Researcher: A binder for Brucella glutaredoxin has to fit a site made largely of loops, where nonpolar side chains lie among hydroxyls, charges and exposed backbone. How does it cover the greasy parts without stranding polar groups away from water?

The target is: MTHTSTPHILIYTTPTCPDCHALKRWLSEQGLSYEERDLSEPEIAEEAKARTGVRVAPITIVGSEIFYGTFVRQKPGLLKALGLNDGL

The starting minibinder is: SLHFTFWINPHEGGVEVALYVIIRGRLHTIVVRAKSERQAERMAEAAQRVVRRMDRQGESSARRVIRRIRRAVARIQ

Modeller: Comparing edits gives some clues. Every structure here, and every rise, fall or tie in binding, is computed rather than measured. Each design is judged against the reference, meaning the best design so far.

Researcher: Y20→F, in the binder's second strand: keep or toss, binding-wise?

Modeller: Keep; predicted binding improves, and this becomes the reference. Both rings rest against target T14, P15 and S40, but phenylalanine gives up a hydrogen bond to target T16. That bond may not repay the cost of stripping water from the hydroxyl.

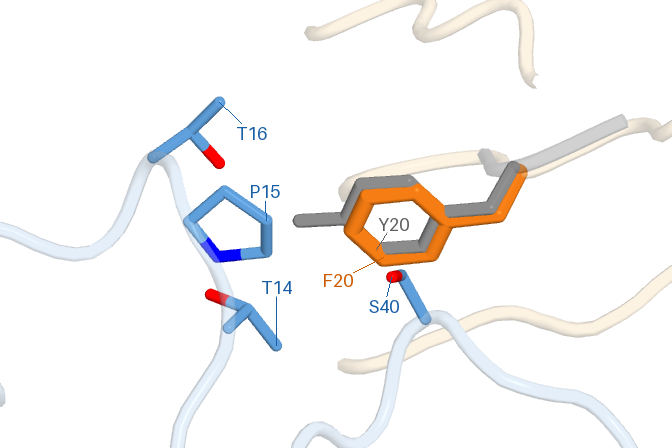
Y20→F beside target T14, P15, T16 and S40, with the old side chain gray, the new one orange and target residues blue. In every panel, a dashed line is a polar contact in that particular model; only those that persist from model to model count as bonds in the text.

Researcher: How would you categorise P10→T, in the first strand?

Modeller: Strongly affinity-reducing, as modelled, so proline stays. It sits against target V56 and T70, which threonine only grazes, and binder N9 also loses contact with target C17. The rigid ring probably supplies both fit and local shape.

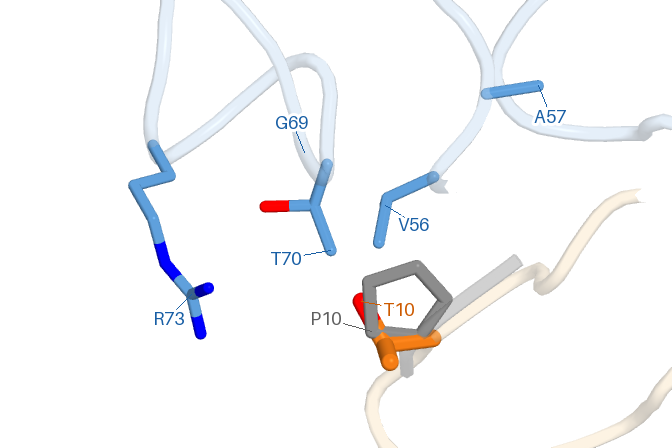
P10→T with target V56, A57, G69, T70 and R73.

Researcher: Gain, loss or no change from W7→F, on the same strand?

Modeller: A large predicted loss. Tryptophan nestles among target T14, L39, A45, A48, V54 through A57, and I59, and hydrogen-bonds to the L39 backbone. Phenylalanine loses that bond and no longer reaches target A48, V54, A57 or I59, apparently underfilling the pocket.

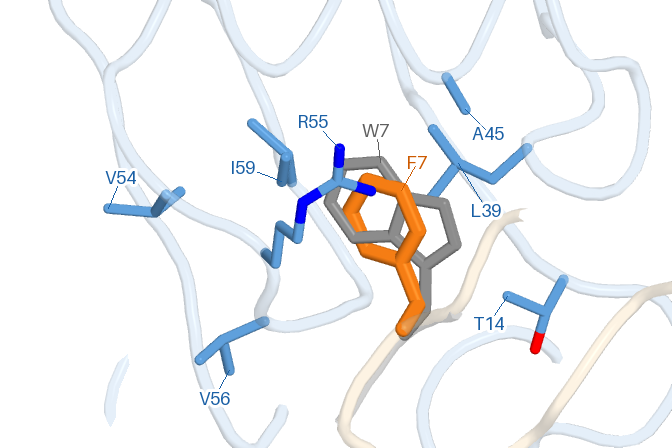
W7→F among target T14, L39, A45, V54, R55, V56 and I59.

Researcher: Is binding lower or higher after E16→D, in the second strand?

Modeller: Neither; it is predicted to be essentially the same, so the reference stands. Glutamate only brushes target P18, and the shorter aspartate has no lasting contact. Binder P10 picks up target G69 without evident benefit.

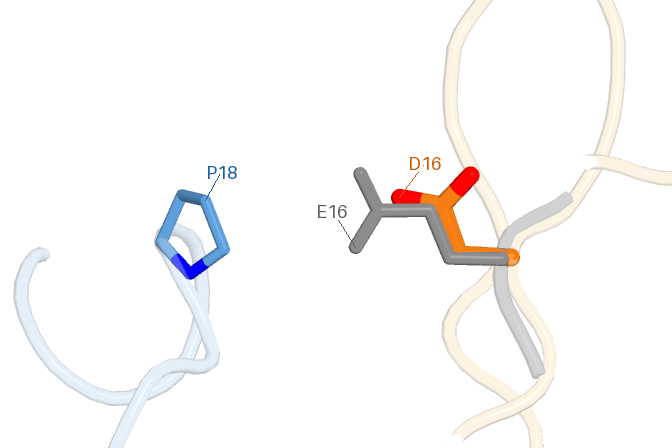
E16→D near target P18.

Researcher: Does R24→A, in a binder loop, reduce affinity?

Modeller: No, computed affinity seems steady, and the edit is set aside. Neither residue engages the target consistently, which may be why the charge is dispensable. Binder P10 again gains target G69.

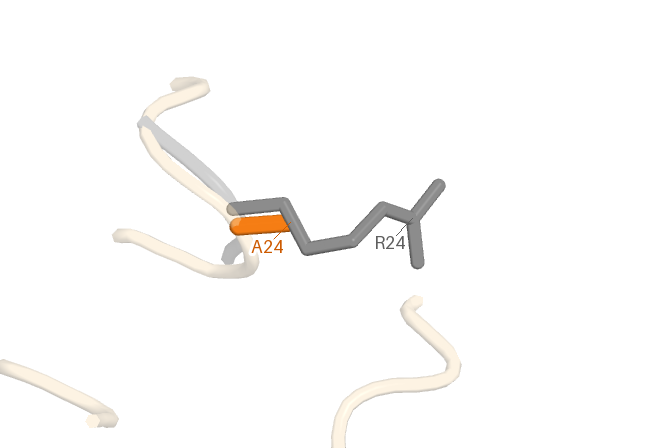
R24→A, with no target residue close enough to draw.

Researcher: H11→I in the first strand with T29→G in the third: keep or toss?

Modeller: Toss; predicted binding worsens. Binder H11 skims target T70, binder T29 skims target T16, and neither replacement holds a contact. Such faint contacts explain little. Glycine might loosen the strand, but the two effects cannot be separated.

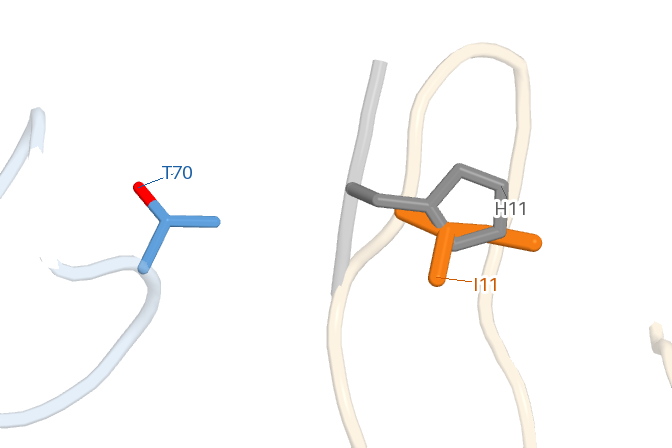
H11→I near target T70.

Researcher: Categorise I8→K with P10→S, both in the first strand: enhancing, reducing or neutral?

Modeller: Sharply affinity-reducing in the prediction. Binder position 8 retains its backbone hydrogen bonds to target R55 and A57, but lysine leans on R55 instead of target V56. Serine replaces proline's packing with glancing contacts to target D19 and T70. Both positions thus let go of V56, a plausible cause, though neither edit is isolated.

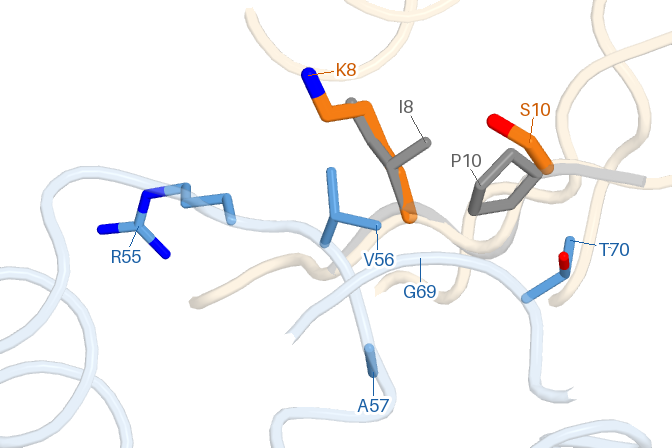
I8→K and P10→S with target R55, V56, A57, G69 and T70.

Researcher: Gain, loss or no change from I22→R, in the second strand?

Modeller: No change in predicted binding, so isoleucine stays. Its nonpolar contact with target P42 gives way to light contacts with target S40 and E41, while binder P10 gains target G69. This position seems tolerant.

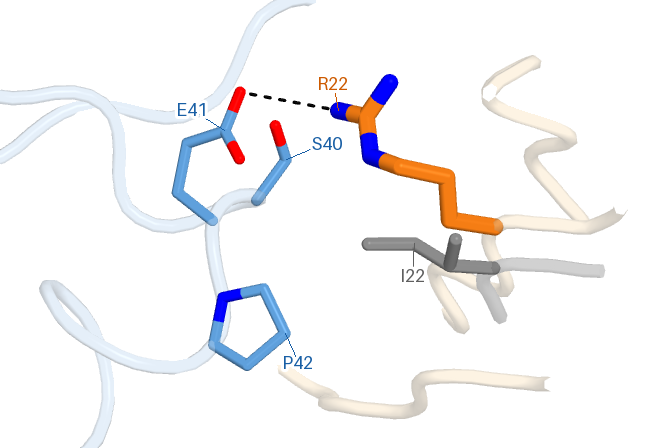
I22→R beside target S40, E41 and P42.

Researcher: Is binding lower or higher after E16→P, in that strand too?

Modeller: Much lower, by prediction. The faint touch on target P18 disappears and binder H3 gains target P42, which hardly explains it. Aspartate loses the same touch harmlessly, so the likelier cause is proline itself, which lacks a backbone NH and can distort a sheet.

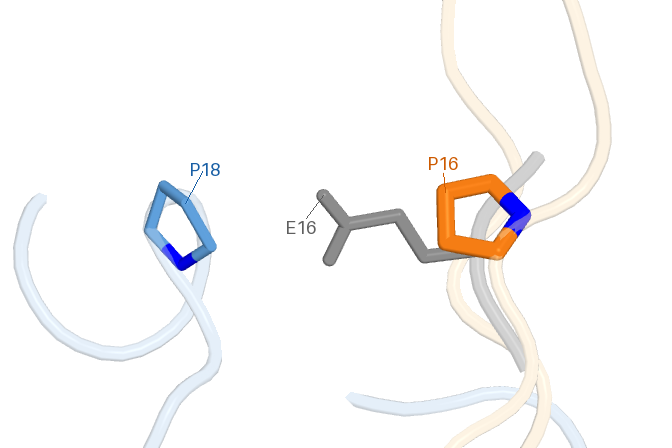
E16→P near target P18.

Researcher: Does F6→W in the first strand, with A44→G in the binder's first helix, reduce affinity?

Modeller: No, modelled affinity seems to increase, and both edits join the reference. Either aromatic residue lies against target R55 and hydrogen-bonds to it through the binder's backbone, while position 44 has no regular contact before or after. Binder W7 gains target K49, and binder T5 loses its hydrogen bond to target R55. The broader ring may cover the arginine better, but credit belongs to the pair.

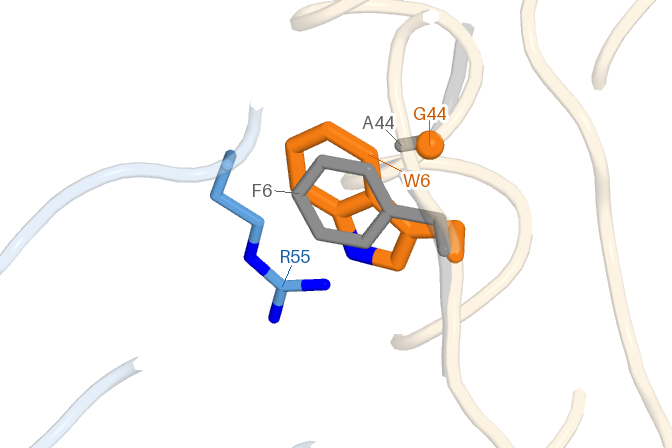
F6→W and A44→G with target R55.

Researcher: Q48→E, in the same binder helix: keep or toss?

Modeller: Either. Predicted binding is unaffected, and the reference keeps glutamine. Glutamate forms a salt bridge with target R55 where glutamine has no stable partner, while binder W7 loses target I59. Water may compete too well for the charges to give a net gain.

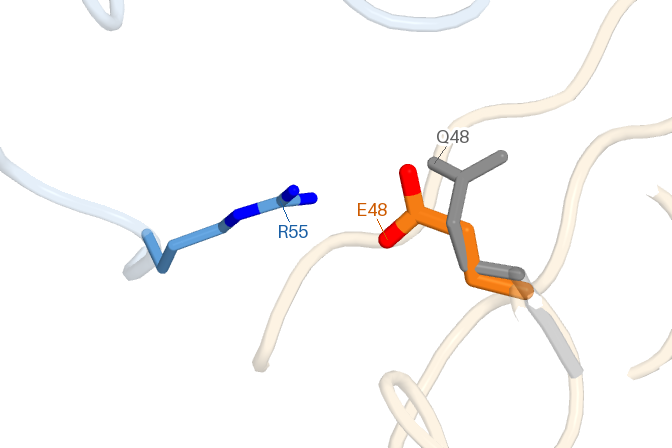
Q48→E beside target R55.

Researcher: Which category fits N9→E, in the first strand?

Modeller: Affinity-enhancing, as computed, and it is carried forward. Asparagine contacts target C17. Glutamate preserves that, settles against target T16 and hydrogen-bonds to target T14 and T16, while binder W7 gains target V54. The extra length probably brings a good acceptor within reach of the threonines.

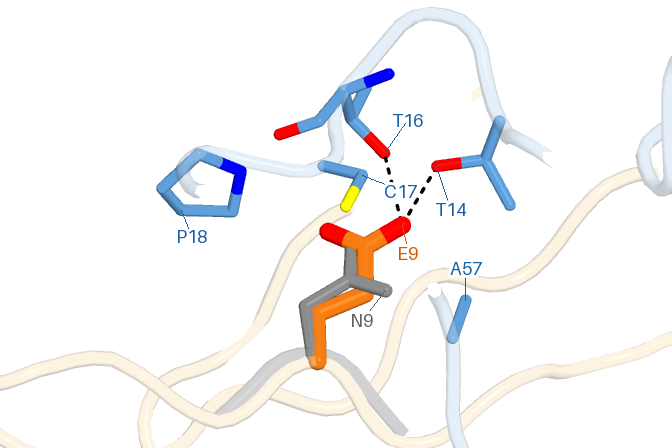
N9→E with target T14, T16, C17, P18 and A57.

Researcher: Gain, loss or no change from W7→Y with its neighbour I8→M?

Modeller: A predicted loss. Tyrosine hydrogen-bonds to the backbone of target A45 instead of L39, and gives up target T14, A48, V54 and I59. Methionine retains isoleucine's backbone bonds and its contact with target V56. Binder T5 trades contact with target S40 for a hydrogen bond to target R55. An underfilled pocket would fit the phenylalanine result, though methionine may contribute.

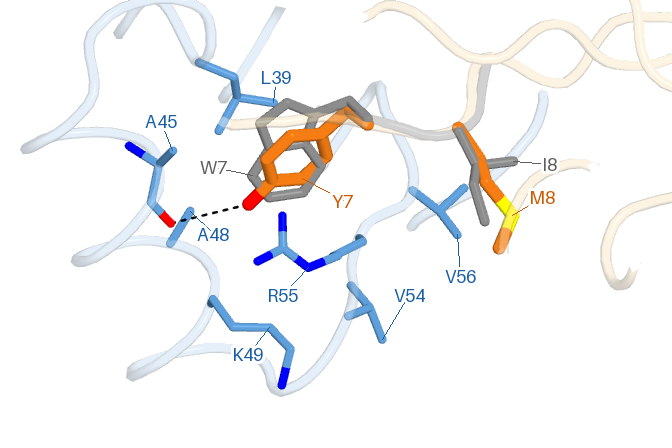
W7→Y and I8→M among target L39, A45, A48, K49, V54, R55 and V56.

Researcher: Is binding lower or higher after T5→I in the first strand and E12→R in a loop?

Modeller: Neither; the prediction is about level, and neither edit is retained. Isoleucine adds target E41 and P42 to threonine's contacts with target S40 and A45, but binder W7 loses target V54 and I59, perhaps offsetting that. Position 12 has no persistent contact either way.

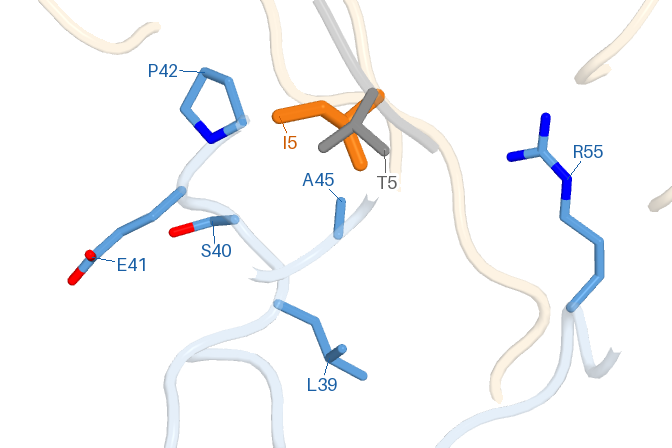
T5→I with target L39, S40, E41, P42, A45 and R55.

Researcher: Does L27→K, in the third strand, reduce affinity?

Modeller: No, expected affinity seems steady, so leucine remains. It only grazes target S40, whereas lysine lies against that serine, hydrogen-bonds to it and forms a salt bridge with target D38. Immobilising and dehydrating lysine may cost what those bonds return.

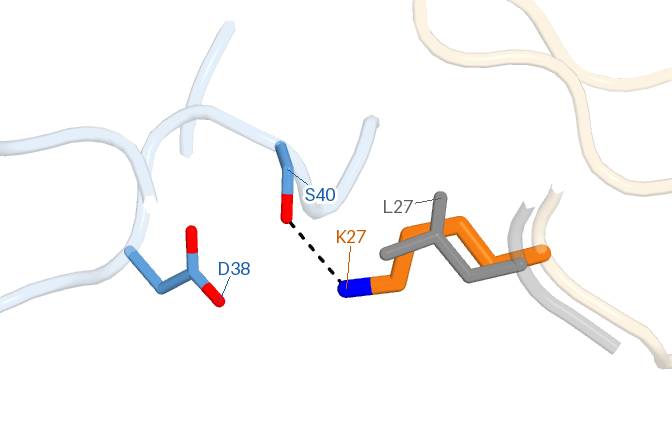
L27→K beside target D38 and S40.

Researcher: E16→K with F20→R, both in the second strand: keep or toss?

Modeller: Toss; predicted binding worsens greatly. Lysine loses the slight contact with target P18, and arginine exchanges the ring's packing against target T14, P15 and S40 for a hydrogen bond to S40. The binder also shifts: its T5 and W7 lose target A45, and W7 gains target S40 but loses its bond to target L39. Binder E37 now reaches target V56 and Y68. Removing the ring may unseat the interface, but the charge reversal at 16 could also matter.

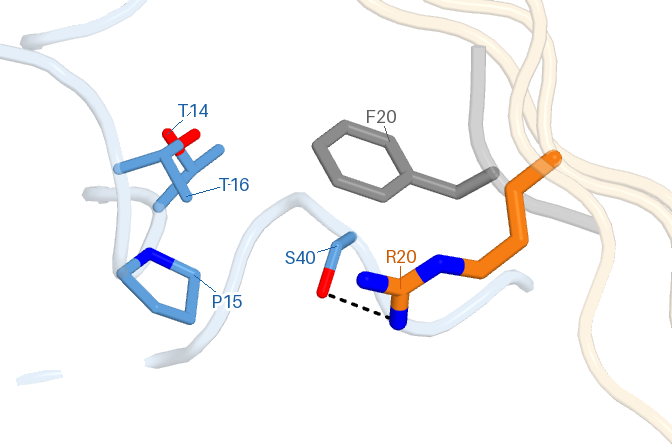
F20→R with target T14, P15, T16 and S40.

Researcher: Which design is best overall?

Modeller: The one combining Y20→F, F6→W, A44→G and N9→E. It is predicted to bind far better than the start, with a confidently modelled interface.

Its sequence is: SLHFTWWIEPHEGGVEVALFVIIRGRLHTIVVRAKSERQAERMGEAAQRVVRRMDRQGESSARRVIRRIRRAVARIQ

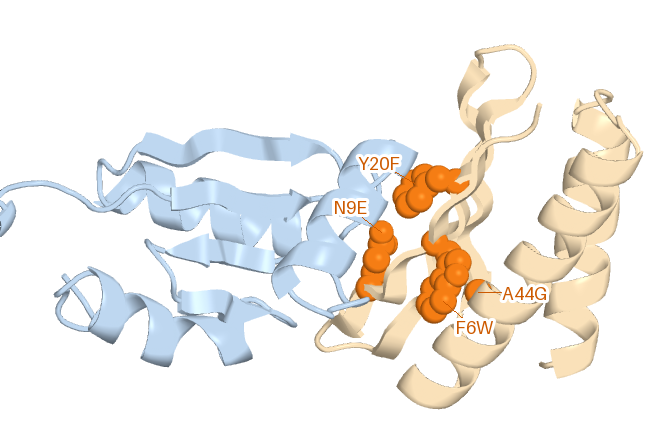
The whole final complex, with the target pale blue, the binder pale orange and side chains that differ from the start as orange spheres.

Researcher: What does this target want from a binder?

Modeller: The predictions favor a strand that pairs with the backbone of target R55 and A57 through binder position 8. Along it, they favor tryptophan at 7 to fill the pocket and bond to target L39, isoleucine at 8 and proline at 10 against target V56, and glutamate at 9 for target T14 and T16. On the next strand, phenylalanine at 20 suits the patch around target P15. Tryptophan at 6, against target R55, is supported only together with glycine at 44.

They disfavor smaller rings at 7, small polar residues at 10 and proline at 16, along with the paired edits that put positive charge at 16 and 20, or isoleucine at 11 and glycine at 29. Extra salt bridges from positions 27 and 48 bring no predicted advantage.